Student: What is the starting design, and how does it sit on its target?

Tutor: It is a nanobody against a chitin-binding type-2 domain-containing protein from the butterfly Papilio machaon. All structures and binding changes here come from computation, not experiment.

Student: Here are the sequences, numbered sequentially along each chain.

Target: MFCAEQAVSSAECKTQYGFFASPLATRSDCGKYRMCVEGKAFEMECAMGLAFNPETGRCDWPDLVPSCSAEEFLGFKCPPGTYDEFGKAYVVNFSIQGSCHYFFSCMEGVARLLVCDRGFAFDASVNRCVDATKVQCQEG

Nanobody: QVQLVESGGGLVQAGGSLRLSCAASGSISSSYRRGWYRQAPGKQRELVAAISSDGSTSYADSVKGRFTLSRDNAKNTVYLQMNSLKPEDTAVYYCNVRIIRDYWGQGTQVTVSS

A model of the two together, with the target as the first chain:
């Protein structure tokens, strides 16, 4: 049984409460999950950039979810890992076209979608979040 | 503000070939995965082919060996070479880029007659 705003097909929960894999999820759309409340199924989505892990029943980074292809899900692939002169891996950030607040964080080739804290915006010239008043933002 | 424009569709006899093009009106970083989807009447949109930033490609099982996806980063364009076309390939073909959310072109009709 679907909740409001769904008029397609009915579905039932196997249990009264819980979080489960969505039948609509795919390797490239891994953020969908099913929430069951009093036996009623609700189709839900993880926060932007997170994938649902059916083994833990929680949203997590897509690289930690075996049923997810992080590259397909995020639409972005990090370059190979970046290391300083001491051989220590470090994070490299990449701006996202059309966004002032989201960016990709790459560490050792692993991409994760992050967002600047409230009041900050991503400055592509320095590749970090800075005071939002210092960034000319054009979100389309 | 990403605008994608498909071209190259049309009517073709079974066994024939078509080459679809997807040009972006704005610059798209080569770091983003580009893809082609198709939607036949009364069916859900399905992935046909995708190409990642490193040039690796993936294909739906129904088109493997017949379709080839390539990209020209200088022209900000991806191409879908469709060979050995079948009536089952009849659909509106959409190009796509995912930048947080999916962006779609307006679609180009491919009709394969028997």
């Amino acid at each position: 049984m679907f909740c409001a705003e769904q008029a397609v097909s009915s579905a039932e929960c196997k249990t009264q409460y819980g979080f489960f894999a969505s039948p609509l999820a795919t390797r490239s759309d891994c953020g969908k999950y099913r929430m069951c409340v009093e036996g009623k199924a609700f189709e839900m989505e993880c926060a932007m950039g997170l994938a649902f892990n059916p083994e833990t029943g929680r949203c997590d980074w897509p690289d930690l979810v075996p049923s997810c292809s992080a590259e397909e899900f995020l639409g972005f692939k990090c370059p190979p890992g970046t290391y300083d002169e001491f051989g220590k891996a470090y994070v490299v950030n990449f701006s996202i076209q059309g966004s002032c607040h989201y960016f990709f964080s790459c560490m050792e080739g692993v991409a994760r979608l992050l967002v600047c804290d409230r009041g900050f915006a991503f400055d592509a010239s320095v590749n970090r979040c800075v005071d939002a008043t210092k960034v000319q933002c054009q979100e389309g | 503000q990403v605008q994608l424009v498909e071209s190259g569709g049309g009517l073709v006899q079974a066994g024939g070939s078509l080459r679809l093009s997807c040009a972006a009106s704005g610059s798209i970083s080569s770091s983003y995965r580009r893809g082609w989807y198709r939607q036949a009447p009364g069916k859900q949109r399905e992935l046909v082919a995708a190409i990642s930033s490193d040039g690796s490609t993936s294909y739906a099982d129904s088109v493997k060996g017949r379709f080839t996806l390539s990209r020209d980063n200088a022209k900000n364009t991806v191409y879908l070479q469709m060979n050995s076309l079948k009536p089952e390939d009849t659909a509106v073909y959409y190009c796509n880029v995912r930048i947080i959310r999916d962006y779609w072109g307006q679609g180009t009709q491919v009709t394969v007659s028997s």

Which residues meet?

Tutor: In CDR1, binder Ser27, Ser29 and Tyr32 hydrogen-bond to target Gln97, while Ser31 and Tyr32 rest on target Phe76. Binder Arg33 lies against target Glu72 and Gly75. In CDR2, Asp54 forms a salt bridge with target Lys77. In CDR3, Arg98 pairs with target Asp29 and hydrogen-bonds to the target's backbone, Ile99 touches target Gln97, and Ile100 sits against target Met48, Ile96 and Tyr102.

Student: Each step mutates the nanobody and is compared with the running best, initially this design. What does Ser31Tyr do?

Tutor: It is predicted to bind more weakly. Serine touches target Phe76; tyrosine also reaches Pro79 and Phe94 and makes a backbone hydrogen bond with Lys77. However, binder Ser29 and Tyr32 lose their hydrogen bonds to target Gln97, and binder Asp54 no longer nestles against Lys77. Accommodating the ring may cost more than it brings.

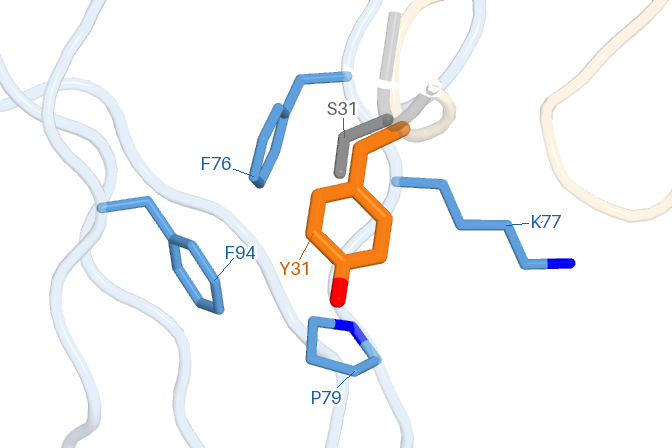
Ser31Tyr near target Phe76, Lys77, Pro79 and Phe94, with the old side chain gray, the new one orange and target residues blue. Dashes in these pictures mark polar contacts in a single prediction; the text counts only contacts that most of the models share.

Student: What about Asp54Ala?

Tutor: It comes out far behind in the prediction, with no reliable placement on the target. Alanine cannot replace the aspartate's salt bridge to target Lys77, which suggests that this charge pair helps anchor CDR2.

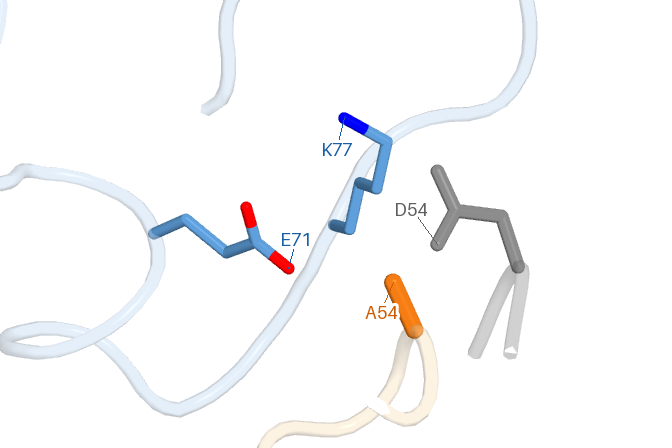
Asp54Ala beside target Glu71 and Lys77.

Student: And Ser53His, next door?

Tutor: The modelled interface deteriorates sharply, and the pose becomes uncertain. Serine only grazes target Glu71 and Lys77, but a histidine ring may need more room than this part of the loop allows.

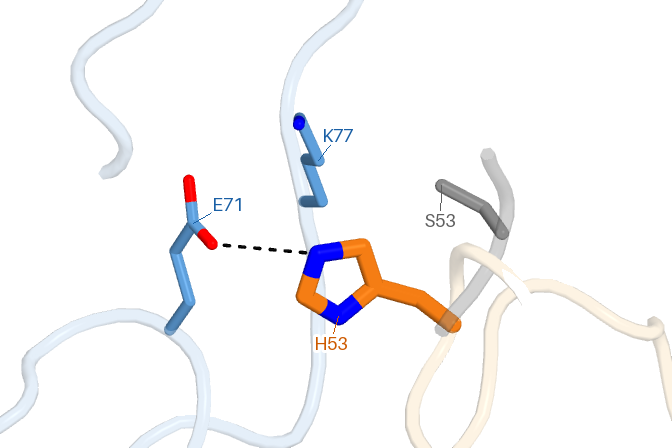
Ser53His with target Glu71 and Lys77.

Student: How does Ile99Asn fare in CDR3?

Tutor: It is predicted to bind much worse, without a dependable pose. Isoleucine lies against target Gln97. Asparagine is similar in size but polar, so it may lose nonpolar packing or let the loop change shape.

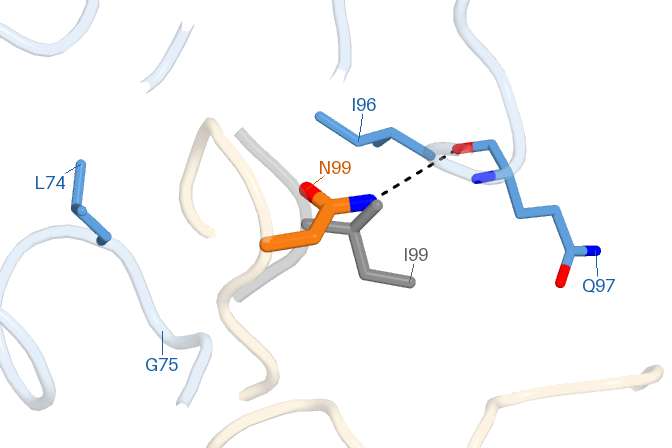
Ile99Asn among target Leu74, Gly75, Ile96 and Gln97.

Student: What happens with Ser53Lys?

Tutor: This falls far behind in the prediction, and no convincing complex emerges. Where serine makes only glancing contact, lysine puts a positive charge near target Lys77. Repulsion is possible, but histidine's similar result points to size as a shared cause.

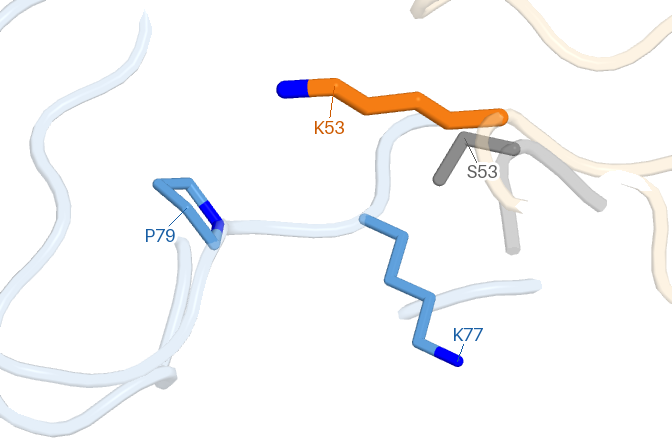
Ser53Lys near target Lys77 and Pro79.

Student: And Ser27Asn in CDR1?

Tutor: Predicted binding is about the same. Position 27 bonds to target Gln97 through its backbone, which asparagine does equally. Binder Tyr32 and Ile99 lose some packing, and binder Asp102 approaches the like-charged target Asp29, with little net effect. The starting design remains the running best.

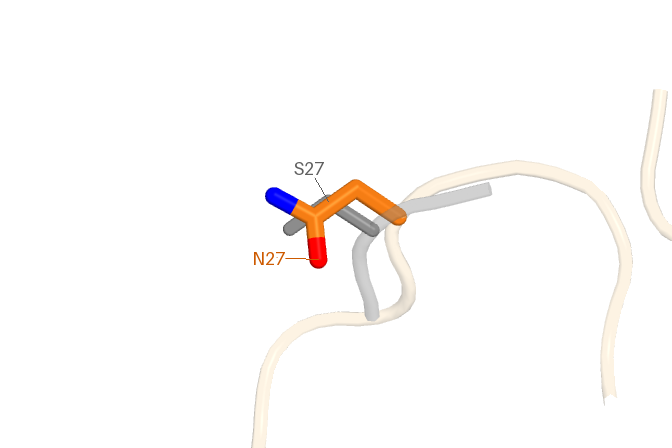
Ser27Asn, with no target residue close enough to be drawn.

Student: What does Ser29Thr do?

Tutor: It is predicted to bind far more weakly, and its position on the target is unclear. Serine's hydrogen bond to target Gln97 also uses the backbone, so the contacts don't explain this. Threonine's branching might disturb the loop.

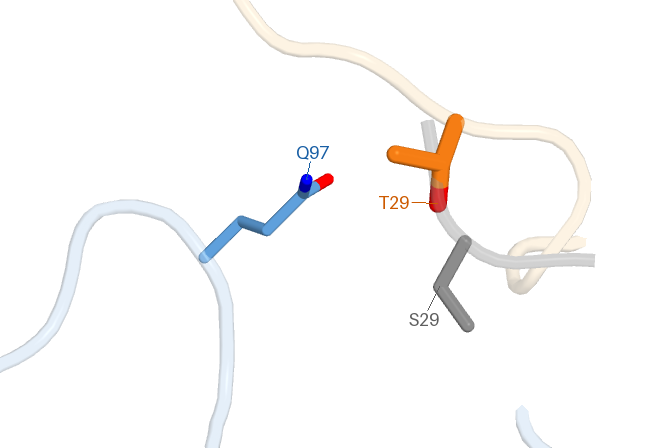
Ser29Thr beside target Gln97.

Student: What about Ile100Phe?

Tutor: The modelled interface improves. Phenylalanine keeps isoleucine's contacts with target Met48, Ile96 and Tyr102, reaches Phe104 and Leu113, and adds a backbone hydrogen bond with Leu74. Fuller coverage of this hydrophobic patch seems to outweigh hydrogen bonds lost by binder Ser29, Tyr32 and Arg98. Ile100Phe joins the running best.

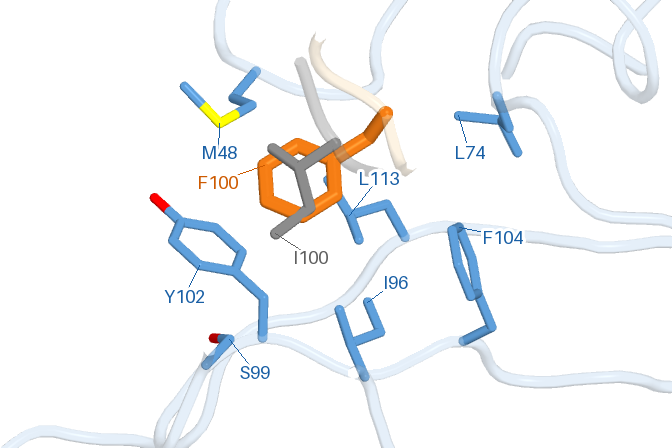
Ile100Phe among target Met48, Leu74, Ile96, Tyr102, Phe104 and Leu113.

Student: On that background, how does Arg33Lys do?

Tutor: It is predicted to bind far worse and cannot be placed with confidence. Arginine lies along target Glu72 and Gly75, bonding backbone to backbone with the latter. Lysine keeps the charge, so arginine's reach or its flat guanidinium group probably matters.

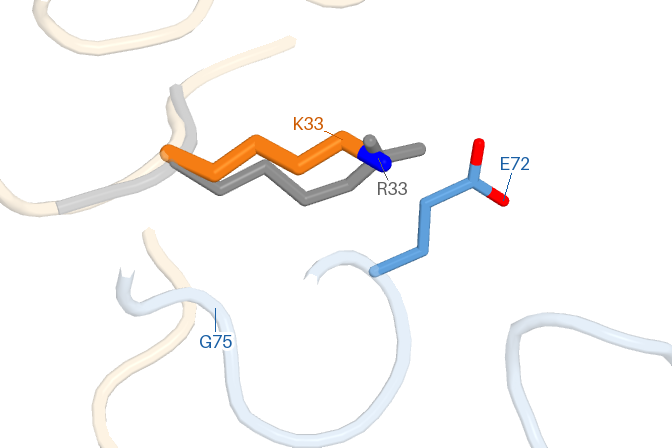
Arg33Lys next to target Glu72 and Gly75.

Student: And Ser52Leu?

Tutor: It comes out ahead in the prediction. Serine merely brushes target Glu71, whereas leucine packs against it, plausibly using the nonpolar stretch of the glutamate. Binder Ser29 and Tyr32 also regain their hydrogen bonds to target Gln97, hinting that the whole nanobody seats better. The running best now carries Ser52Leu + Ile100Phe.

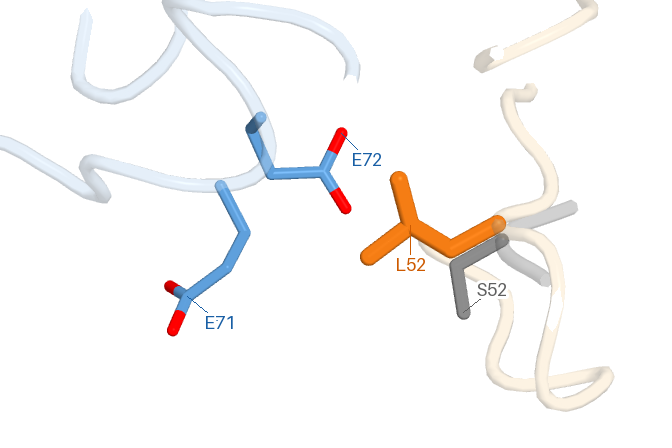
Ser52Leu beside target Glu71 and Glu72.

Student: With leucine beside it, what does Ser53Val do?

Tutor: The modelled interface deteriorates badly. Serine here just skims target Lys77; valine presses on Glu71, Glu72, Gly75 and Lys77, and its backbone bonds to Glu72. Meanwhile binder Ser31 and Tyr32 come off target Phe76, and binder Arg33 off Glu72. As with histidine and lysine, extra bulk seems the likely trouble, here shifting the pose.

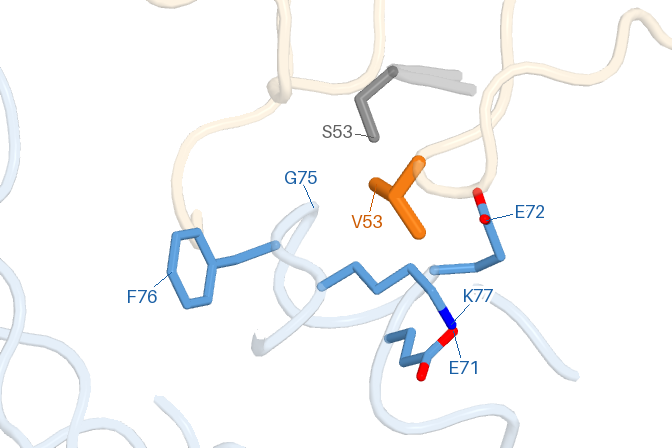
Ser53Val near target Glu71, Glu72, Gly75, Phe76 and Lys77, with the old binder laid onto the new pose.

Student: What about Phe100Glu?

Tutor: It is predicted to bind much more weakly, leaving no trustworthy pose. Phenylalanine is surrounded by target Met48, Ile96, Tyr102, Phe104 and Leu113. Glutamate would have to shed water among these largely nonpolar residues, with no positive partner to compensate.

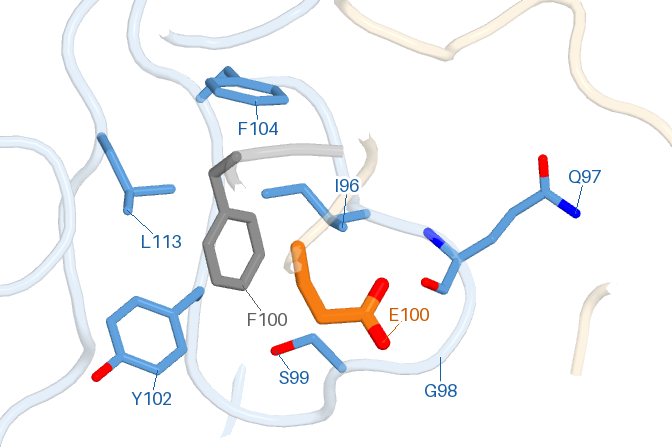
Phe100Glu near target Ile96, Tyr102, Phe104 and Leu113, with the variant laid onto the earlier design's pose.

Student: And Ser27Gln?

Tutor: The prediction is essentially unchanged, so serine stays. The backbone hydrogen bond to target Gln97 persists, as it does with asparagine, suggesting that the side chain contributes little.

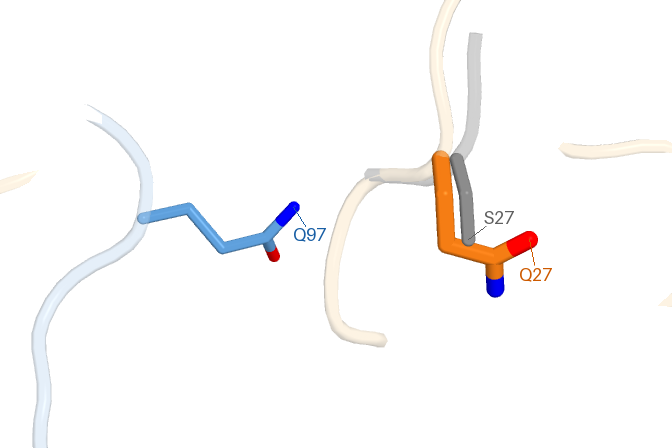
Ser27Gln near target Gln97.

Student: How does Tyr32Ser fare?

Tutor: It lands far behind in the prediction, with the binding arrangement unresolved. Tyrosine rests on target Phe76 and Gln97 and hydrogen-bonds to the Gln97 backbone. Serine retains a hydroxyl but is probably too short to make that bond or fill the space.

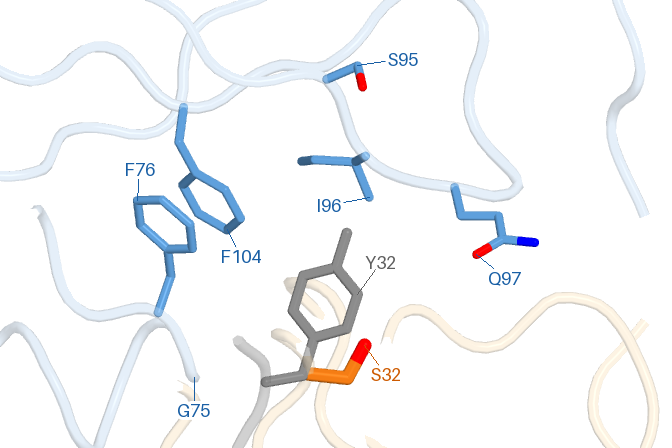
Tyr32Ser among target Phe76, Ile96, Gln97 and Phe104.

Student: What does Ile99Trp do?

Tutor: It is predicted to bind much worse, again without a credible pose. Isoleucine now only lightly touches target Leu74 and Ile96, and tryptophan may simply not fit. Together with the asparagine result, this suggests a need for moderate size and nonpolar character, perhaps to support CDR3.

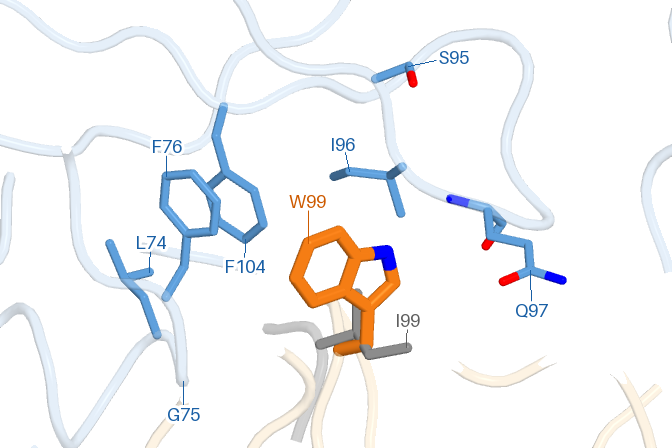
Ile99Trp near target Leu74, Phe76, Ile96 and Gln97.

Student: And Phe100Leu?

Tutor: It is predicted to bind more tightly and is carried forward. Leucine keeps target Met48, Ile96, Tyr102 and Leu113, but gives up Phe104 and the backbone bond with Leu74. The contacts alone don't explain the gain. Leucine may fit with less strain than the ring while still reaching Leu113, which isoleucine misses.

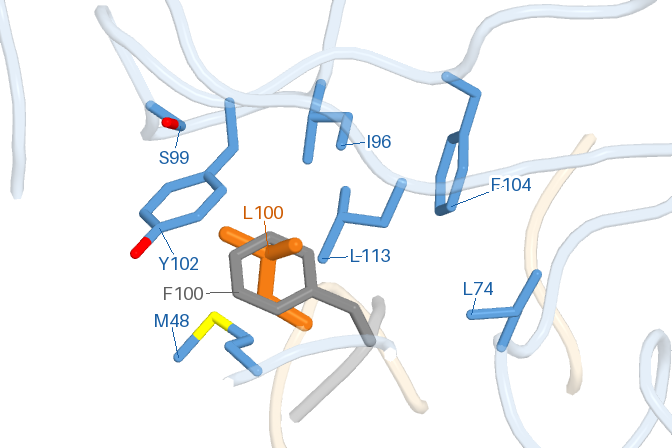
Phe100Leu among target Met48, Ile96, Tyr102, Phe104 and Leu113.

Student: Which design is best overall?

Tutor: The one with Ser52Leu + Ile100Leu. It is predicted to bind far better than the start, and its modelled interface is confident. Binder Arg33 now forms a salt bridge with target Glu72, while Arg98 no longer has one with target Asp29.

Final nanobody: QVQLVESGGGLVQAGGSLRLSCAASGSISSSYRRGWYRQAPGKQRELVAAILSDGSTSYADSVKGRFTLSRDNAKNTVYLQMNSLKPEDTAVYYCNVRILRDYWGQGTQVTVSS

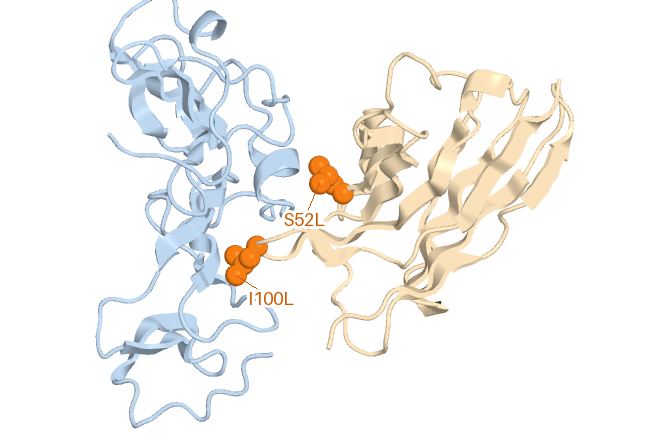
The final complex, with the target pale blue, the binder pale orange and the side chains that differ from the start as orange spheres.

Student: So what does this target want from a binder?

Tutor: The predictions favor a hydrophobic residue at binder position 100, with leucine the best of those tried, against target Met48, Ile96, Tyr102 and Leu113. They also favor Leu52 against target Glu71, Asp54 paired with target Lys77, Arg33 along target Glu72 and Gly75, and Tyr32 bonded to target Gln97. Binder Arg98 bonds to the target's backbone at Ser28, Glu72 and Phe73, though no mutation tests it. Position 27 accepts other small or medium polar residues.

They argue against enlarging the serines at 29, 31 and 53, making position 99 polar or bulky, and putting a negative charge at 100. Even conservative swaps can be costly in the predictions, and added contacts are worth little if they unseat the neighboring loops.